Q: The target is a bacterial CoA pyrophosphatase.

Target sequence: MHTFFEIIDRFKRLAGSNLSGFDSHIKMAPTFRGVSFRNFAPSGEYKKSSVLILLSQQNNDVQILFTLRSEKVNSHKGQISFPGGRMEEGETAVMTALRETHEETGIEPSLVNVVCELSPLFVPPSKSLITPIVAYVDSPPNIVINPDEVEDYFWVSVETLLDVDLLKHEESKFEDKLVTIPFWDVHPKAKLWGATSMILREFLDIYELINPDES

Starting minibinder: RRRRRRRRAFIRRFRRLADEVLAIAASDDFDAEEDEELYNYFAATLIFGYSGDGGVPLTEEEIRELMSIFFRADDAFQARVAEYEAEQARRR

The two are predicted to dock like this:
């Protein structure tokens, strides 16, 4: 077992040497015949966004912060997502992630210790390029949500997310075709799936490499 | 209601994209390598669209509609790719 700071240090080294990107992201895509999701590189005009994968250790349990988006926002409403949003002119991905997290949750940027970036994820339908930022806080922060942006917030244990029996699959048949959609059931109002789950999958794939008795 | 209009607009846009894929599959000028980019965008739009990553989360019934639209165009495209590949193999 590693201390929290040993976990953070190992995570940063593993992420810095080899990001899996698409190979992780595709694990959370729907499975159906004939679909080959390729890493679609952005072209033309696209929008930049950043999200914060915020870690906190609570009772020897590493947890990740998620939000449930408000119905009042224009996009991703009613979805589970990381704190984050659109990059403003002149910002870095880190600056965006910290600013949006503060606006949504009240967490002060000065409390957040940035660790690294993960692979960007391009979302073709919205022409959005999302840069995930991994960070941690030294102790559980005081959260005051902005109800115009966020309906709810919650922490999820990384061990829960790593438990293969707790990764759910929704199956549907259309004539002779089987469609399987992976998700986590971690909030009563929404599934954790889609782009957020793809970003989370890369995080988890790196995290699993930290503990030598897990791989 | 505003959510419903946005969901219906997304489905209409996806249907138009499926029509483009169908048209490519029916084209005399079909080229699996060049036309693969349109198909990949079509597939990505499905992959990110059902969960609302395109901006609007869909209802279960709307997801079924989206899948129906997808598979109709996908069946035609895959059949055309198979025909194209068989033609290329005969030319060697």

All structures and binding outcomes here are computational predictions, not measurements.

The binder's N40, in its second helix, rests against target R38. Is N40S predicted to be positive, negative or null for affinity?

A: Null, most likely, so the starting design remains the baseline. Serine still reaches R38, which suggests that a smaller polar side chain suffices here.

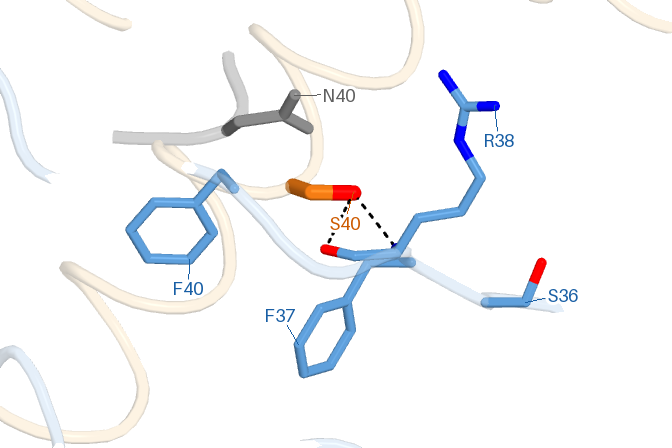
N40S near target F37 and R38, with the old side chain gray, the new one orange and target residues blue. Here and below, any dashes link polar atoms that lie close in one sampled model; the text goes by what most predictions agree on, which may be fewer bonds.

Q: In the loop after that helix, binder G52 makes a backbone hydrogen bond to target Q79, while binder D53 contacts target G194 and A195 and hydrogen-bonds to the A195 backbone. Would G52N with D53Q hurt the binder's grip?

A: Yes, it is predicted to weaken binding, and the mutant cannot be placed reliably on the target. The loop may need glycine's compactness, aspartate's hydrogen bond, or both.

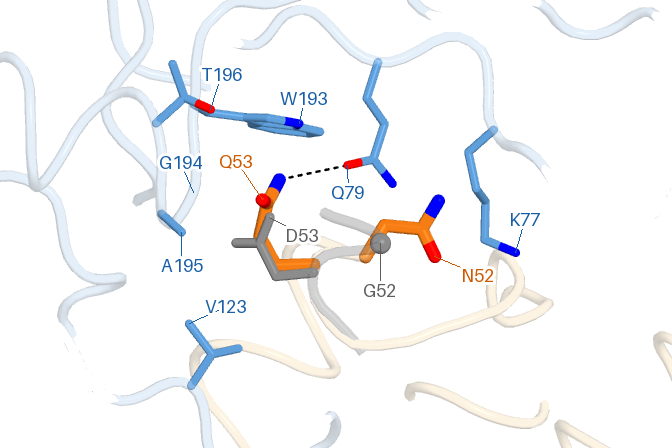
G52N and D53Q near target Q79, G194 and A195.

Q: Binder S51, at the end of the second helix, touches target W193. Does S51T make a weaker binder?

A: No, a stronger one by prediction, and it becomes the baseline. Threonine touches both W193 and G194, and binder Y50 and I63 gain contact with target F174. The added methyl group probably fills space beside the tryptophan.

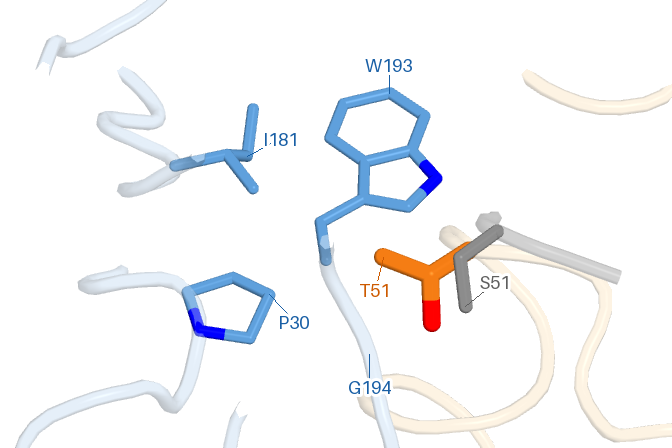
S51T beside target W193 and G194.

Q: Binder F48, in the second helix, nestles among target L121, V123, P124, P125, A195 and M198. Is F48A likely to gain or lose affinity?

A: Likely to lose a great deal, and no convincing complex emerges. Alanine presumably leaves empty the hydrophobic pocket that the ring fills.

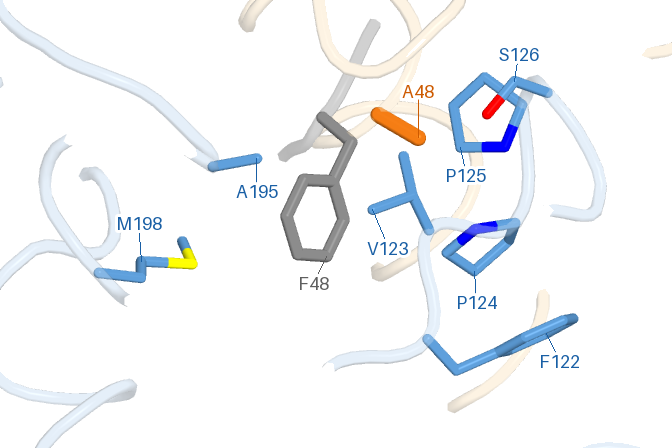
F48A laid onto the earlier design's pose, near target V123, P124, P125 and M198.

Q: Nearby, binder Y50 lies against target F174, V179 and I181. Is Y50Q bad news for binding?

A: Yes, the prediction is bad news. Glutamine only grazes target P30, F32, V179 and I181, and binder I63 loses F174 as other contacts shift. A flexible amide probably covers this nonpolar surface less well than an aromatic ring.

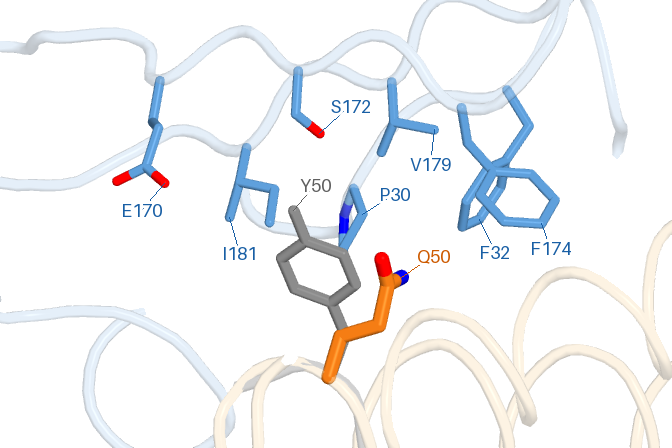
Y50Q near target F174, V179 and I181.

Q: Binder Y39, in the second helix, brushes target V35 and S36, and binder F70, in the third, leans on V35. What is your best estimate: does Y39I with F70T strengthen, weaken or preserve binding?

A: It weakens it greatly, by this estimate, leaving the binding arrangement uncertain. Losing the hydrophobic contact of F70 is a plausible cause, but two aromatic rings go at once and either could matter.

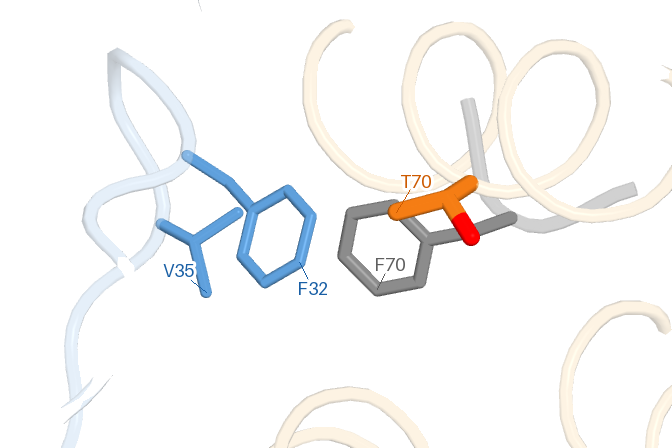
F70T near target F32 and V35.

Q: Binder E36, in the second helix, forms a salt bridge with target R38. How does E36M rate for affinity?

A: Null, most likely, and the baseline stays. Methionine lies along R38 with no charge to pair. Either the salt bridge adds little or nonpolar contact makes up for it.

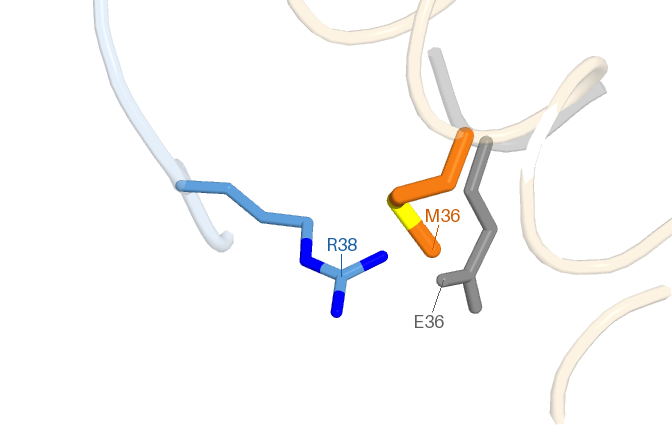
E36M beside target R38.

Q: Binder F71, in the third helix, contacts target F32 and K177. Would F71E loosen the grip?

A: Yes, predicted binding is far weaker, with no dependable placement. Glutamate could in principle pair with the lysine, but the ring's nonpolar contact with F32 and the lysine's carbon chain seems to matter more.

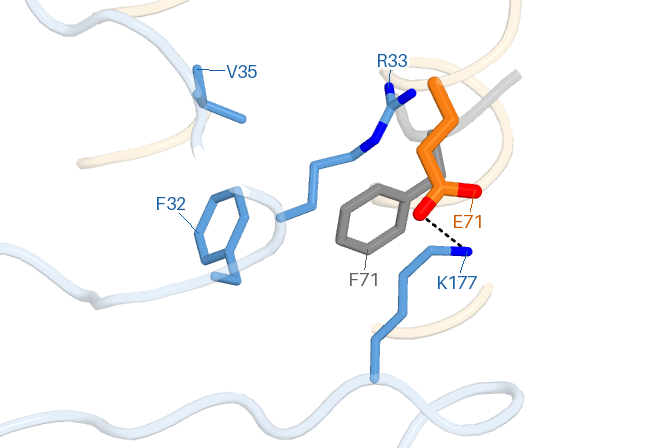
F71E near target F32 and K177.

Q: Binder R3, in the first helix, touches target K77, putting two positive charges close together. Does R3D weaken the binder?

A: No, it is expected to strengthen it, and this is the new baseline. Aspartate forms a salt bridge with K77, so repulsion apparently gives way to attraction.

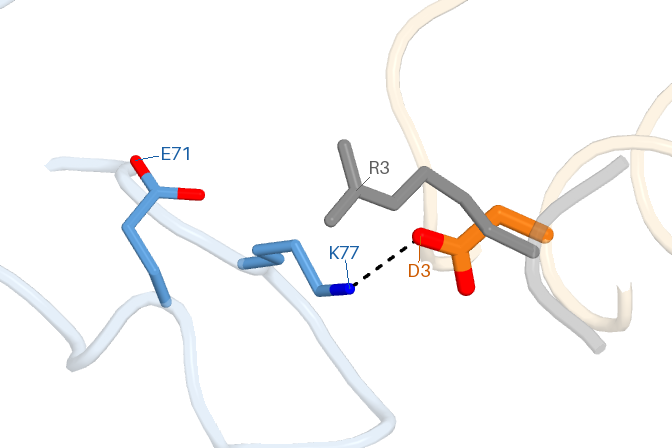
R3D near target E71 and K77.

Q: Binder T45, in the second helix, skims target P124 and P125, and binder G52 has its backbone bond to target Q79. Is T45E with G52D likely to gain or lose affinity?

A: Likely to lose it heavily. E45 settles against P124, but D52 loses the hydrogen bond and only brushes target H76 and Q79. Binder N40 also lets go of target R38. Both mutants that replace G52 fare poorly, hinting that a side chain fits badly there, though each carries a second substitution.

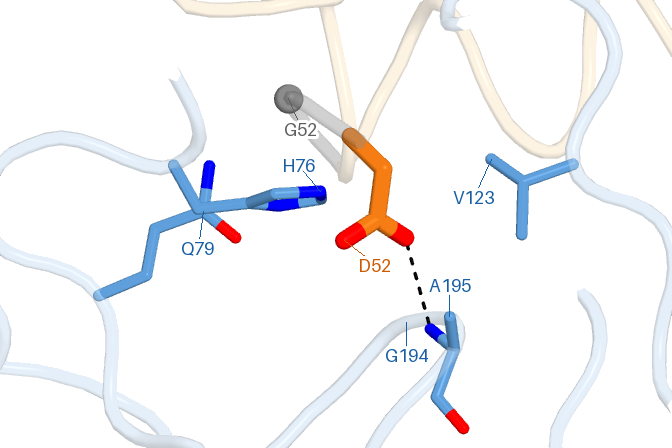
G52D near target H76 and Q79.

Q: Binder I47, in the second helix, sits on target A29, P30 and F37. Binder M67, in the third, meets target F32 and F174. Is I47V with M67L bad news?

A: No, it's good news in the prediction, and both join the baseline. V47 keeps its partners and adds F32, while L67 keeps both phenylalanines. Binder F48, S68 and F71 gain target F37, F174 and R33 respectively, though binder Y50 and I63 lose F174. The shorter hydrophobic side chains may let the helices seat better, but neither substitution can be credited alone.

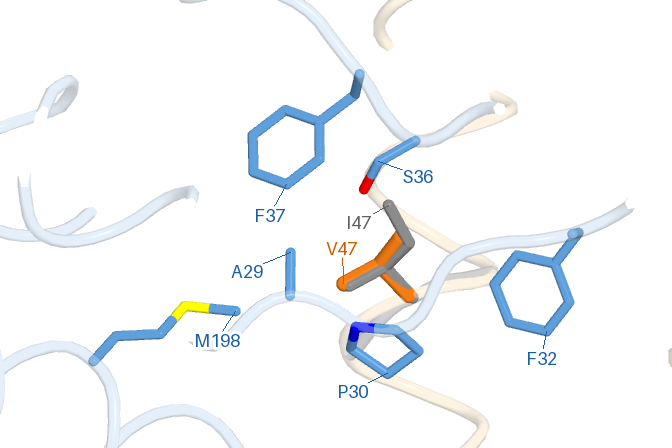
I47V near target A29, P30, F32 and F37.

Q: Binder D74, in the third helix, forms a salt bridge with target R33. Does D74N strengthen, weaken or preserve binding?

A: It weakens it, by this estimate. Asparagine has only glancing contact with target G34 and V35, and a new salt bridge from binder D75 to target K177 does not make up the loss. With size nearly unchanged, the missing charge is the likely cause.

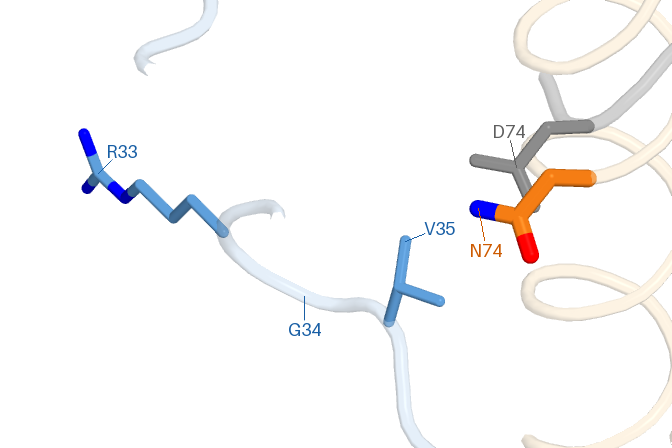
D74N near target R33, G34 and V35.

Q: Binder T51 contacts target W193 and G194, and binder L67 contacts target F32 and F174. How do you rate T51G with L67M?

A: Strongly negative, most likely. M67 keeps both partners, but G51 hardly reaches target Q79 and W193, and binder G52 loses its bond to Q79. Since methionine serves at 67 in earlier baselines, suspicion falls on glycine, which removes a side chain and may loosen the helix end. The pair does not prove that.

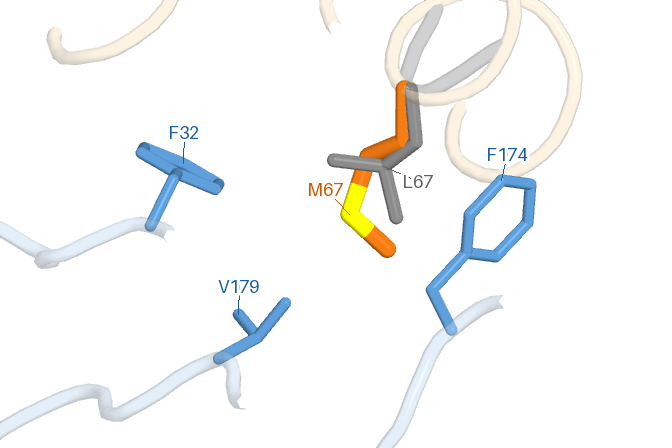
L67M near target F32, F174 and V179.

Q: Binder R13, in the first helix, hydrogen-bonds to the backbone of target P125. Binder D35, in the second, has no consistent target contact. Would R13E with D35F hurt the grip?

A: No, it is predicted to improve it, and both are carried into the baseline. Neither new residue touches the target consistently, and the hydrogen bond is gone, so the contacts do not explain the gain.

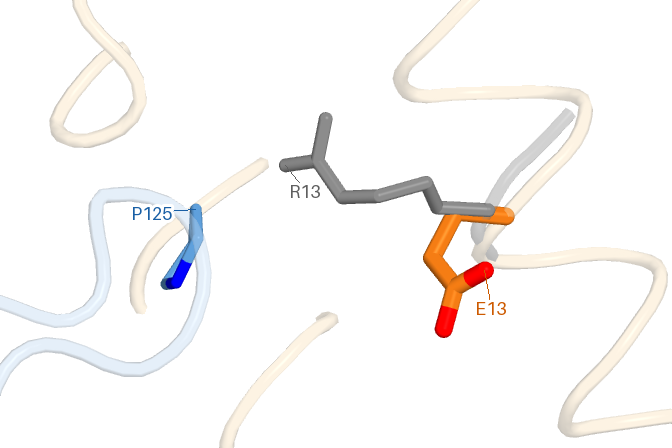
R13E near target P125.

Q: In this baseline, binder D74 still pairs with target R33. Does D74N make a weaker binder here?

A: Yes, far weaker in the prediction. Asparagine just grazes target G34, and binder F71 and D75 also lose R33, despite a new hydrogen bond from binder Y50 to target S172. The aspartate may hold the arginine where its neighbors can use it.

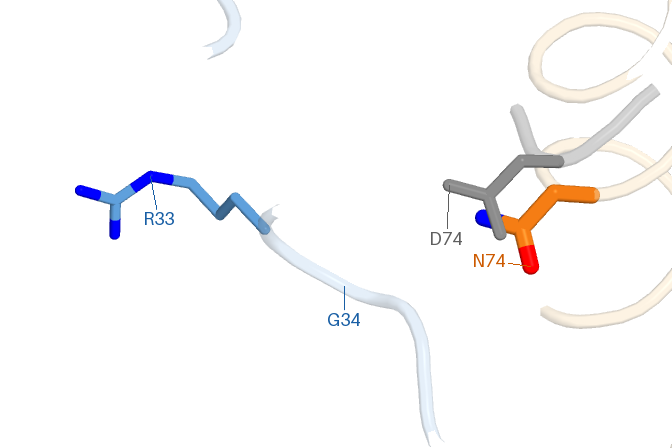
D74N near target R33 and G34.

Q: Binder N40 now contacts target F37 and R38 and hydrogen-bonds to the R38 backbone, while binder T45 skims target P124 and P125. Is N40S with T45S likely to gain or lose affinity?

A: Likely to lose much of it. S40 gives up those interactions and touches target F40 instead, while S45 still skims the prolines. N40S alone is neutral in the starting design, so the loss could come from T45S, the combination or the changed baseline.

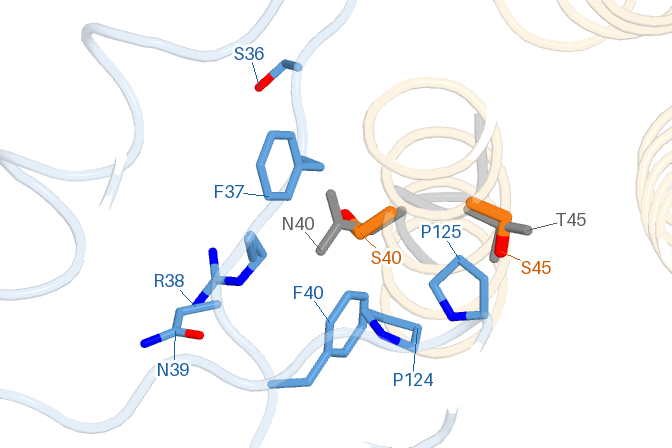
N40S and T45S near target F37, R38, F40, P124 and P125.

Q: Binder N40 has those same contacts, and binder F70 rests on target F32. Is N40S with F70L bad news?

A: Yes, it is expected to be. This time S40 keeps F37, R38 and the backbone bond. L70 touches F32 and target V35, while binder F48 loses F37. Leucine may be a poorer partner for F32 than an aromatic ring, but its effect is not isolated.

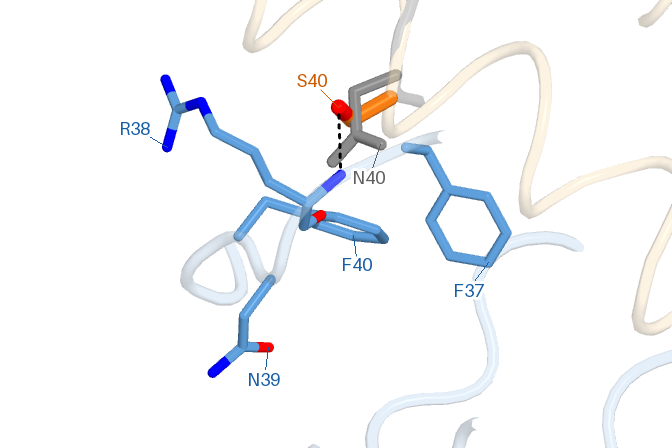
N40S near target F37 and R38.

Q: Binder Y39 lightly touches target V35, and binder D74 pairs with target R33. What is your estimate for Y39F with D74N?

A: Much weaker binding, by this estimate. F39 has no lasting target contact, the salt bridge disappears, and binder F71 again loses R33. D74N alone causes a large predicted loss on this baseline, so Y39F need not be to blame.

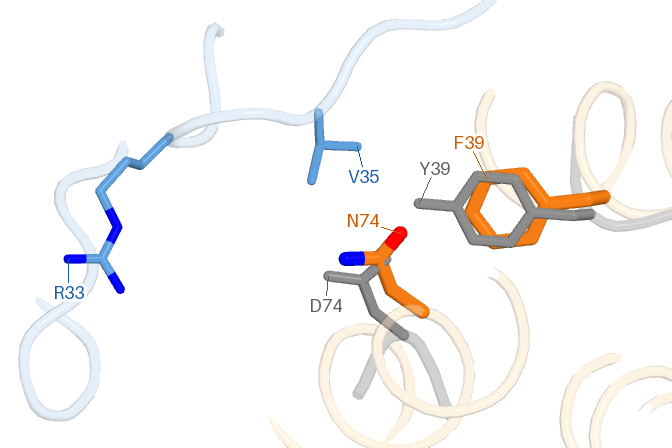
Y39F and D74N near target R33 and V35.

Q: Which design is best overall?

A: The baseline carrying R3D, R13E, D35F, I47V, S51T and M67L. Its predicted binding is far better than the starting design's, and its interface is modelled with confidence.

Final sequence: RRDRRRRRAFIREFRRLADEVLAIAASDDFDAEEFEELYNYFAATLVFGYTGDGGVPLTEEEIRELLSIFFRADDAFQARVAEYEAEQARRR

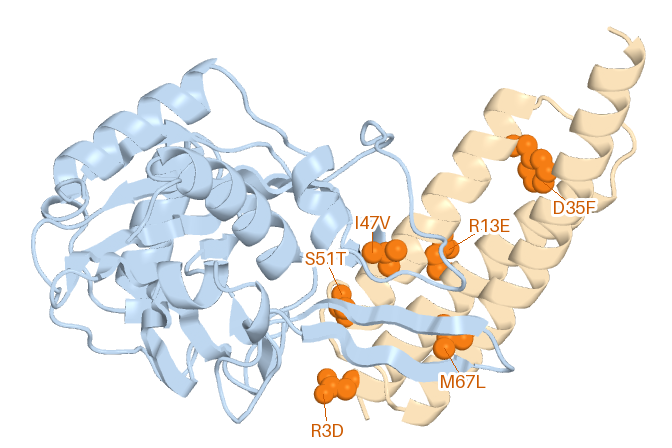
The final complex, with the target pale blue, the binder pale orange and side chains that differ from the start as orange spheres.

Q: What does this target want from a binder?

A: The predictions favor a hydrophobic core with aromatic anchors: binder F48 in the pocket around target V123, P124 and M198, binder Y50 against target V179 and I181, and binder F71 against target F32. Threonine at binder position 51 is preferred to serine beside target W193. On evidence from paired substitutions only, they also favor binder V47, L67 and F70 near target F32, and keeping the binder's G52 and D53 loop intact.

Around that core, they favor aspartates at binder positions 3 and 74, facing target K77 and R33, while the salt bridge from binder E36 looks dispensable. They disfavor shrinking the aromatic anchors or making them polar, placing a positive charge beside K77, and neutralizing binder D74.